Biochemist: The target is the pre-mRNA cleavage factor Im 25 kDa subunit from Mesangiospermae.

Target sequence: MGEEAPILDIESSEENATRRNEDSMVDLYPLSSYYFGSRDAVRVKDEMIADRVVRLKSDYAAHGLRTCVEAVLLVELFKHPHVLLLQYRNSIFKLPGGRLRPGESDVDGLKRKLASKLSVNENVLLPGLEVGECIGKWWRPNFETLMYPFLPPNVKHPKECLKLFLGRLALHQQFVVPKNFKLLAVPLCQLHENEKTYGPIISQIPKLLSKFSFNMMEI

Starting minibinder sequence: MKDYHKLSKKEQLKLMDQAVKVLRKNGSKASDKNIKEVYNLLGFAQSAPITDYNDPKERDLAIKLAKEGYPDMTKKDVDIAIDFLKSQ

A model of the two together, with the target as the first chain:
Amino acid sequence: MGEEAPILDIESSEENATRRNEDSMVDLYPLSSYYFGSRDAVRVKDEMIADRVVRLKSDYAAHGLRTCVEAVLLVELFKHPHVLLLQYRNSIFKLPGGRLRPGESDVDGLKRKLASKLSVNENVLLPGLEVGECIGKWWRPNFETLMYPFLPPNVKHPKECLKLFLGRLALHQQFVVPKNFKLLAVPLCQLHENEKTYGPIISQIPKLLSKFSFNMMEI
Amino acid sequence: MKDYHKLSKKEQLKLMDQAVKVLRKNGSKASDKNIKEVYNLLGFAQSAPITDYNDPKERDLAIKLAKEGYPDMTKKDVDIAIDFLKSQ
């Protein structure tokens, strides 16, 4: 039996049609359906460029390519989709996420880092959060260069890869944010063509989401 | 009020009803439903994630989005709703 029987496709076809709509849809719940708390500040690693490069070189020698995973988390405010961003020092915007451990899967690592940034601690995963599609990748070809949204074919040994995932939030999710960060809801229209404020990665999120439809969920 | 999101649902509903009365008294022609929804969202936006309505840029963005999402809400309506929210 090399192929599945067609008869199962009648019920499977209805389930596939529903699943296909869910895969192409992003459910948006209102901001008011979520809960927000705070916790003690967490240490932010040294952000000096020289220190970052030294650490990246050391990590690369030990473990090879650094892989970072980040989530695009969406809520509704005023019938507009908003991305949840973390802000540090009133100027540094970040998507929630972080570095994978050696050998860690994208999904496990993202869930762990989302808990680290948005839950009481990294051991308490965000309940009901689903890691969706990878919607974009960026590559650092050399230790001191900027990230590219593609891997140049002449680069055999990139130093860092960033993967953005669509995150699918559960209704009534609680977020607990360290006091030295702010959790912001920023509308997609504000990110669009605003590289000056949000940088070359976050400003591209609206384009990365263009293949999805938004479903405004009522509570 | 900075802690709107901490109010009970009953208290939030009461304030939403009051927001309708305030906007009607000031000439609003927006639907009761839309006034309530906008007021509630303005309240949550003030408290978490944080929106500072004393910052003109953040206030203007909130007004712009509220008008786009709820076309029967005017700039005047949203301004009055924000002022009522802050007075509570």
């Amino acid at each position: 039996m090399g192929e599945e029987a067609p008869i199962l496709d009648i019920e499977s076809s209805e389930e596939n049609a529903t699943r296909r709509n869910e895969d192409s849809m992003v459910d948006l719940y209102p901001l008011s359906s979520y809960y927000f708390g705070s916790r003690d500040a967490v240490r932010v690693k040294d952000e000096m460029i020289a220190d970052r490069v030294v650490r990246l070189k050391s990590d690369y020698a030990a473990h090879g390519l650094r892989t970072c995973v980040e989530a695009v988390l969406l809520v509704e405010l005023f019938k507009h989709p908003h991305v949840l961003l973390l802000q540090y020092r009133n100027s540094i915007f970040k998507l929630p996420g972080g570095r994978l451990r050696p050998g860690e899967s994208d999904v496990d690592g993202l869930k762990r880092k989302l808990a680290s940034k948005l839950s009481v601690n990294e051991n308490v995963l965000l309940p009901g959060l689903e890691v969706g599609e990878c919607i974009g990748k960026w590559w650092r070809p050399n230790f001191e260069t900027l990230m590219y949204p593609f891997l140049p074919p002449n680069v055999k040994h990139p130093k860092e890869c960033l993967k953005l995932f669509l995150g699918r939030l559960a209704l009534h999710q609680q977020f607990v944010v360290p006091k030295n960060f702010k959790l912001l809801a920023v509308p997609l229209c504000q990110l669009h063509e605003n590289e000056k404020t949000y940088g070359p990665i976050i400003s591209q999120i609206p384009k990365l989401l263009s293949k999805f439809s938004f479903n405004m969920m009522e509570i | 009020m900075k802690d709107y999101h901490k109010l009970s649902k009953k208290e939030q509903l009461k304030l939403m009803d009051q927001a309708v009365k305030v906007l009607r008294k000031n000439g609003s022609k927006a639907s009761d439903k839309n006034i309530k929804e906008v007021y509630n969202l303005l309240g949550f936006a003030q408290s978490a994630p944080i929106t500072d309505y004393n910052d003109p840029k953040e206030r203007d963005l909130a007004i712009k989005l509220a008008k786009e999402g709820y076309p029967d809400m005017t700039k005047k309506d949203v301004d009055i709703a924000i002022d009522f929210l802050k007075s509570q």

Structural biologist: All the structures and binding outcomes here are predictions, with no experimental measurements behind them.

Biochemist: How does the mutant E68A, in the binder's third helix, compare with the starting sequence?

Structural biologist: It is a poorer predicted binder. Glu68 lies against the target's His80 and forms a hydrogen bond with it. Alanine has no side-chain oxygen to accept that bond and only grazes the histidine, which probably explains the loss. The starting design remains the parent sequence.

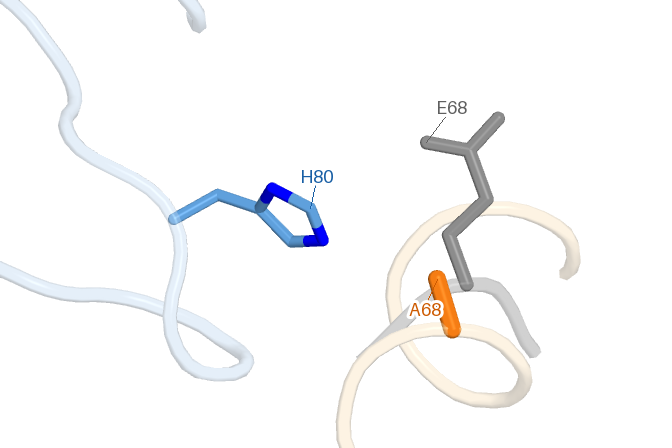
E68A beside the target's His80, with the old side chain in gray, the new one in orange and the target residue in blue. Only one of the repeated predictions is pictured each time, with dashes for its possible hydrogen bonds; the discussion ignores those that don't recur across predictions.

Biochemist: What does L42M do in the second helix?

Structural biologist: The modelled interaction gets much stronger. Leu42 and Met42 both rest against the target's Phe78, so the contacts alone don't explain a gain this large. Methionine is unbranched and more flexible, and its sulfur can interact well with aromatic rings, so it may fit that ring more comfortably. L42M becomes part of the parent sequence.

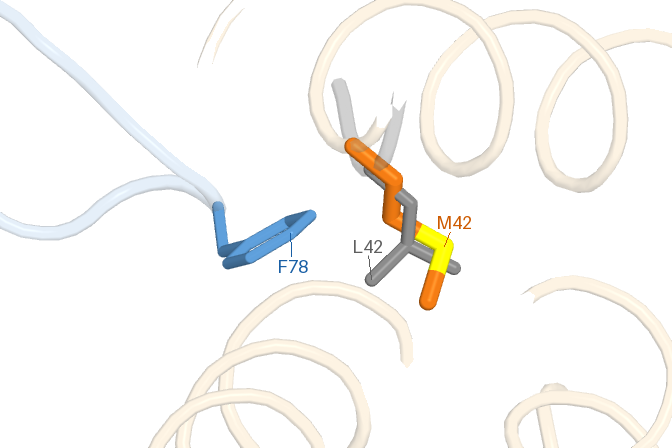
L42M next to the target's Phe78.

Biochemist: And reversing a charge in the third helix, with K64E?

Structural biologist: That edit is computed to be unfavorable. Lys64 has only a glancing contact with the target's Cys189, and Glu64 has no consistent partner on the target. So faint a contact hardly accounts for the result. The reversal may disturb longer-range electrostatics or the binder's own helix. Lys64 stays.

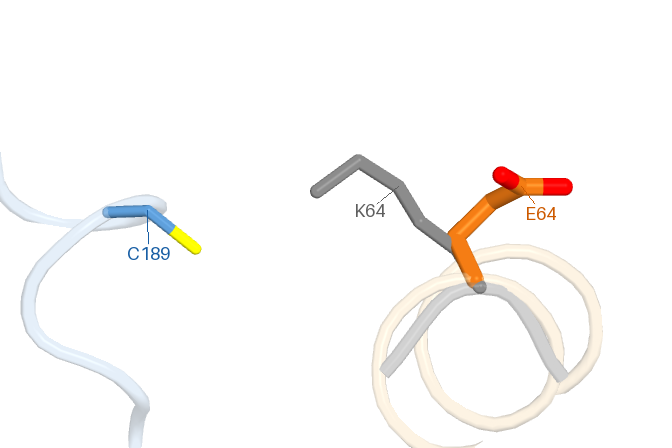
K64E with the target's Cys189.

Biochemist: P49V changes the loop after the second helix. How does that mutant fare?

Structural biologist: It is a far better predicted binder. Pro49 is well seated in the starting design, but in the parent sequence with Met42 it only skims the target's Lys182, Leu183 and Leu184. Val49 settles against the target's Leu31 and the strand residues Leu183, Leu184 and Ala185. A compact, branched side chain plausibly suits this hydrophobic patch, and removing the proline ring may let the loop adjust.

Elsewhere, the binder's Glu37 gains a salt bridge to the target's Lys79, and the binder's Phe44 reaches the target's Phe36, so the benefit may extend beyond the loop. The parent sequence now carries L42M/P49V.

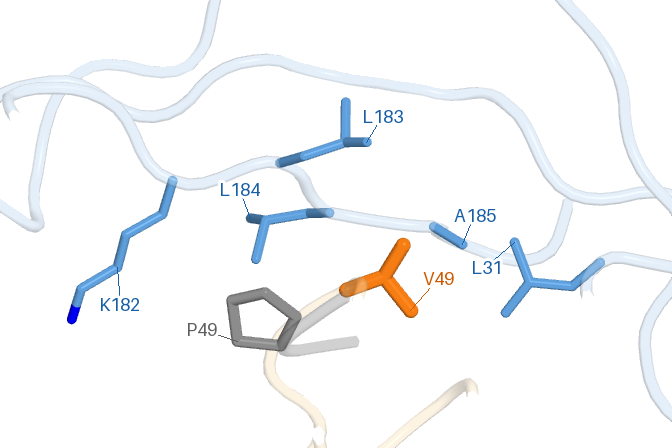
P49V among the target's Leu31, Lys182, Leu183, Leu184 and Ala185.

Biochemist: What happens when L41G removes a side chain from the second helix?

Structural biologist: The edit is predicted to be harmless, though it brings no gain. Leu41 sits against the target's Leu77 and Phe78, which Gly41 scarcely reaches, and the binder's Phe44 also loses its contact with the target's Phe36. Giving up hydrophobic contact and putting glycine in a helix would ordinarily cost something, so the contacts leave this tolerance unexplained. The parent sequence keeps Leu41.

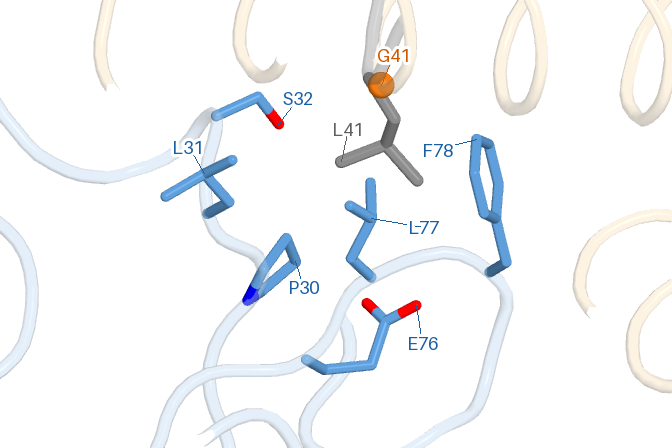
L41G with nearby target residues, including Glu76, Leu77 and Phe78.

Biochemist: Further along that helix, what about F44Y?

Structural biologist: The modelled interaction is essentially unchanged. Tyr44 covers the target's Leu31, Ser32 and Phe36, just as Phe44 does. The shared aromatic ring seems to do the work, with the hydroxyl accommodated but adding no evident benefit. Phe44 is retained.

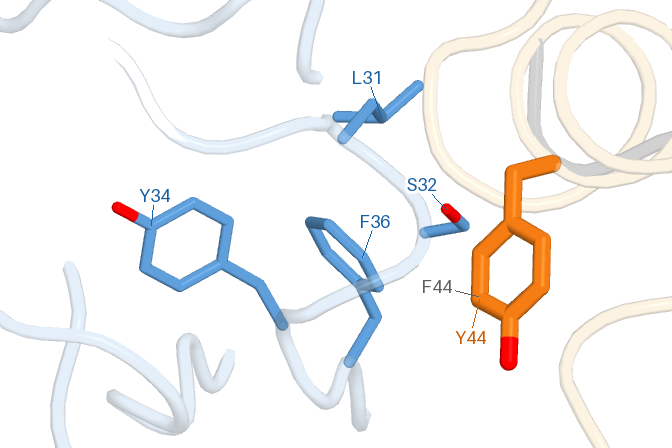
F44Y facing the target's Leu31, Ser32, Tyr34 and Phe36.

Biochemist: And F44L, with an aliphatic side chain at the same position?

Structural biologist: This mutant is inferior by the score. Leu44 still meets the target's Leu31 and Ser32 but loses Phe36. Leucine is hydrophobic too, so the likely shortfall is the reach and flat face of a ring, which phenylalanine and tyrosine both offer. The edit is dropped.

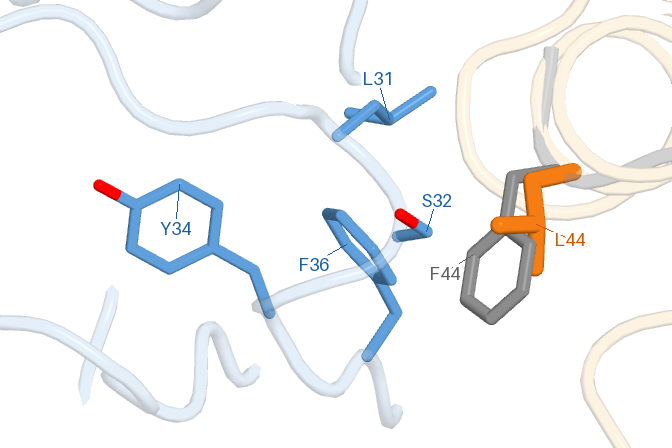
F44L with the target's Leu31, Ser32, Tyr34 and Phe36.

Biochemist: How does G69L, at the end of the third helix, turn out?

Structural biologist: It is predicted to be very harmful. Gly69 only brushes the target's Phe78 and Lys79. Leu69 makes fuller contact with both, but the binder shifts on the target. The binder's Glu37 loses its salt bridge to the target's Lys79, while its Ala48 and Val49 part from the target's Phe36 and Leu31, respectively.

In the new position, the binder's Lys6 hydrogen-bonds to the target's Ser38, and the binder's Lys9 bonds to the backbone of the target's Ser32 and leans on the target's Tyr35. These additions evidently don't compensate. My inference is that leucine has no room in the original arrangement, so its extra contact comes at the expense of the wider interface. Gly69 stays.

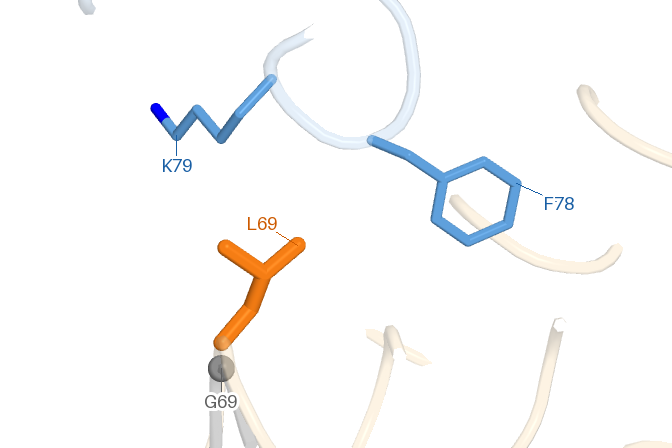
G69L near the target's Phe78 and Lys79, with the old binder laid onto the new pose.

Biochemist: Back in the loop, what is the effect of V49L?

Structural biologist: The modelled interaction gets weaker. Where Val49 fits against the target's Leu31, Leu183, Leu184 and Ala185, Leu49 makes only marginal contact with Leu183 and Leu184. The binder's Ile50 picks up the target's Leu184, but the salt bridge from the binder's Glu37 to the target's Lys79 disappears. Leucine branches one carbon further from the backbone than valine, a shape that may fit this patch less well. Val49 is kept.

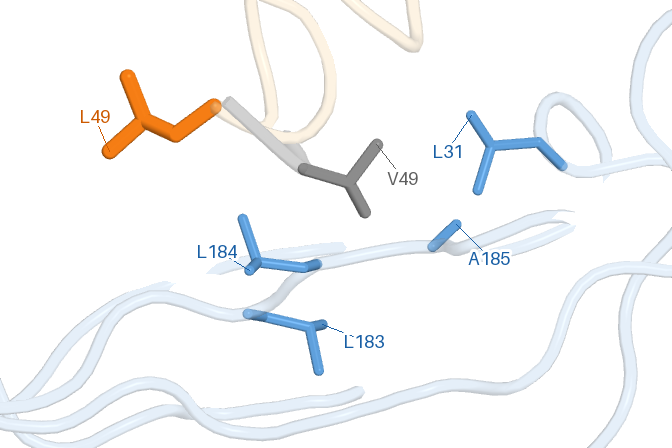
V49L beside the target's Leu31, Leu183, Leu184 and Ala185.

Biochemist: What does the mutant K36M show, with a charge removed from the second helix?

Structural biologist: It is about level with the parent sequence by the score. Neither Lys36 nor Met36 engages the target in any lasting way, so the new hydrophobic side chain presumably has no target surface to cover. The edit is not carried forward.

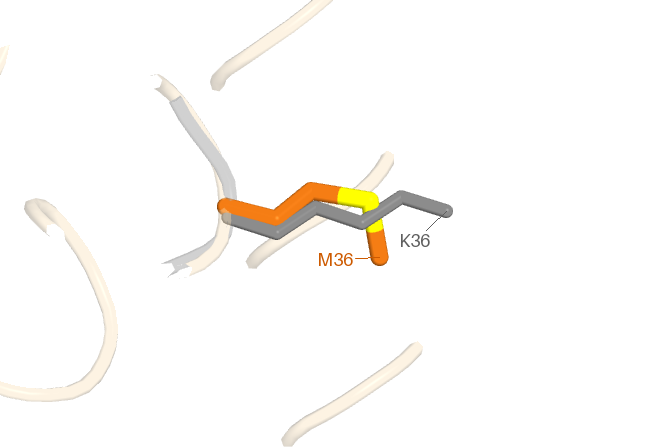
K36M on the binder, with no target residue close enough to be drawn.

Biochemist: How does the loop respond to V49I?

Structural biologist: That edit is computed to be neutral. Ile49 keeps valine's contacts with the target's Leu31, Leu183, Leu184 and Ala185, although the binder's Ile50 loses touch with the target's Lys182. Isoleucine is the same size as leucine but branches at the beta carbon, like valine. That suggests the placement of the branch matters more here than an extra carbon. The parent sequence retains Val49.

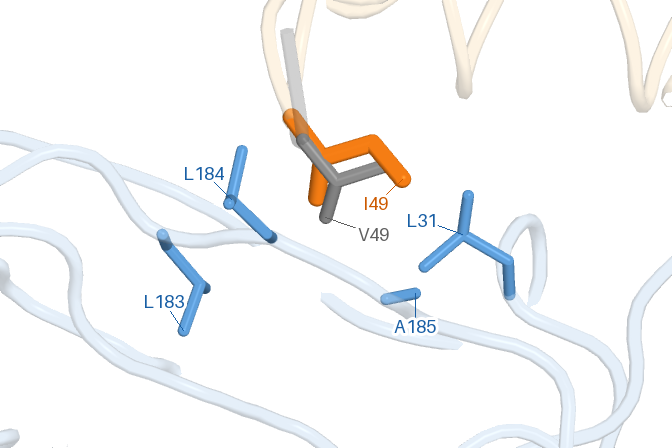
V49I with the target's Leu31, Leu183, Leu184 and Ala185.

Biochemist: What about A66V in the third helix?

Structural biologist: It is neither a better nor a poorer predicted binder. Ala66 and Val66 both contact the target's Phe78, and in the mutant the binder's Val38 meets that ring as well. There seems to be room for a little more bulk, with no clear reward for filling it. Ala66 stays.

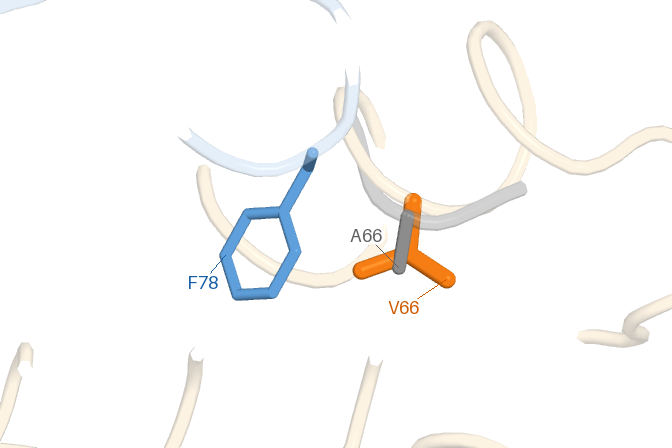
A66V next to the target's Phe78.

Biochemist: And the neighboring edit, L65F?

Structural biologist: It is predicted to be harmful. Leu65 nestles among the target's Phe78, His80 and Pro187. Phe65 keeps those partners and extends to the target's His82 and Cys189, but the binder's Glu37 loses its salt bridge with the target's Lys79. The larger ring may strain the surrounding fit, so reaching more residues need not improve an interface. Leu65 remains in the parent sequence.

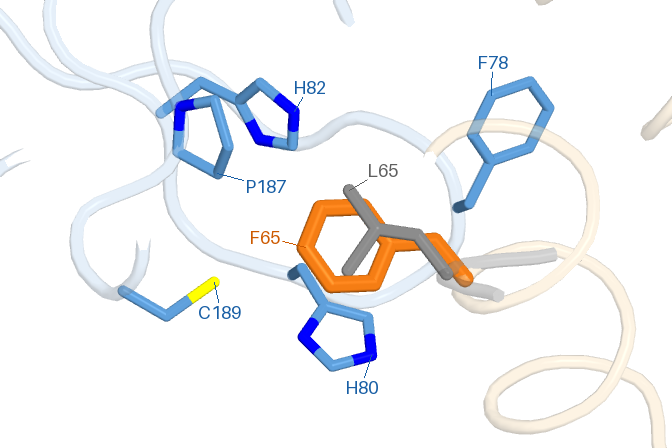
L65F among the target's Phe78, His80, His82, Pro187 and Cys189.

Biochemist: A62S adds a hydroxyl in the same helix. What follows?

Structural biologist: The modelled interaction stays about as strong. Ala62 and Ser62 each sit at the very edge of contact with the target's Phe78. A small change at so peripheral a position probably has little to disturb. Ala62 is kept.

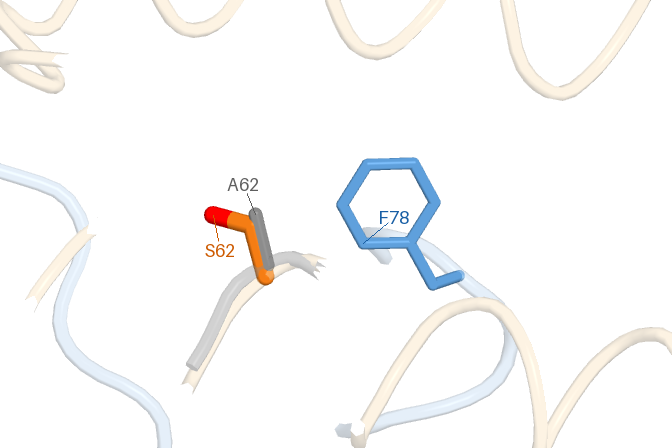
A62S near the target's Phe78.

Biochemist: How does F44G fare in the second helix?

Structural biologist: It is computed to be strongly unfavorable. Phe44 spans the target's Leu31, Ser32 and Phe36, whereas the Gly44 mutant cannot be placed reliably on the target, so I can't describe its contacts. Losing the whole side chain probably removes an anchor, and glycine may also loosen the helix. That fits tyrosine being tolerated here and leucine falling short. Phe44 stays.

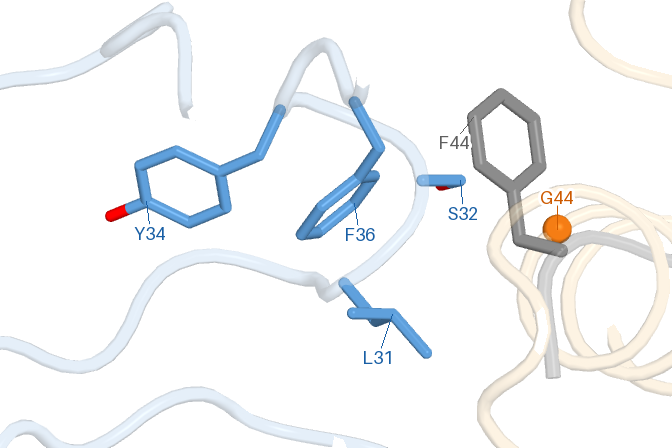
F44G with the target's Leu31, Ser32, Tyr34 and Phe36.

Biochemist: Which sequence ranks best overall?

Structural biologist: The L42M/P49V mutant, which is a far better predicted binder than the starting design and has a confidently modelled interface.

Its sequence: MKDYHKLSKKEQLKLMDQAVKVLRKNGSKASDKNIKEVYNLMGFAQSAVITDYNDPKERDLAIKLAKEGYPDMTKKDVDIAIDFLKSQ

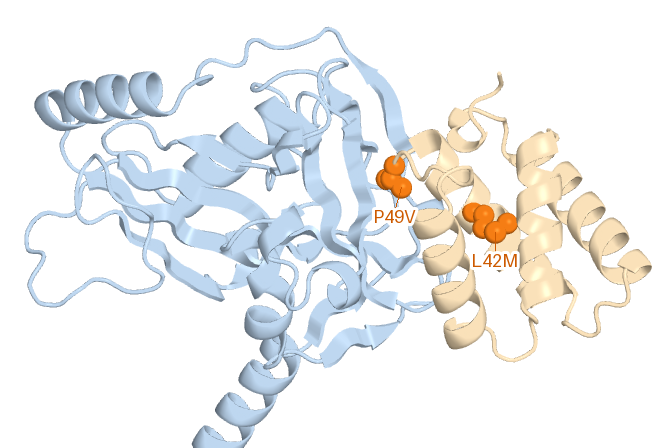
The whole final complex, with the target in pale blue, the binder in pale orange and the side chains changed by L42M/P49V as orange spheres.

Biochemist: What does this target want from a binder, then?

Structural biologist: The predictions favor well-shaped hydrophobic side chains on two patches. One centers on the target's Phe78, surrounded by the binder's Leu41, Met42, Leu65, Ala66 and Tyr70. Methionine is much preferred to leucine at binder position 42, and leucine is preferred to phenylalanine at 65. The other patch includes the target's Leu31, Phe36 and Leu183 through Ala185. It favors an aromatic ring at binder position 44 and a beta-branched valine or isoleucine at 49.

Among the binder's polar residues, the predictions favor keeping Glu68 for its hydrogen bond to the target's His80, and Lys64 for less clear reasons. The salt bridge from the binder's Glu37 to the target's Lys79 is lost in several poorer mutants, though no edit tests it alone. Binder positions 36, 41, 62 and 66 tolerate the edits tried without gaining from them.

The changes to avoid in the binder, by these predictions, are losing the ring at 44, placing proline or leucine at 49, and adding bulk at 65 or especially at 69, where glycine appears to let the rest of the interface stay seated.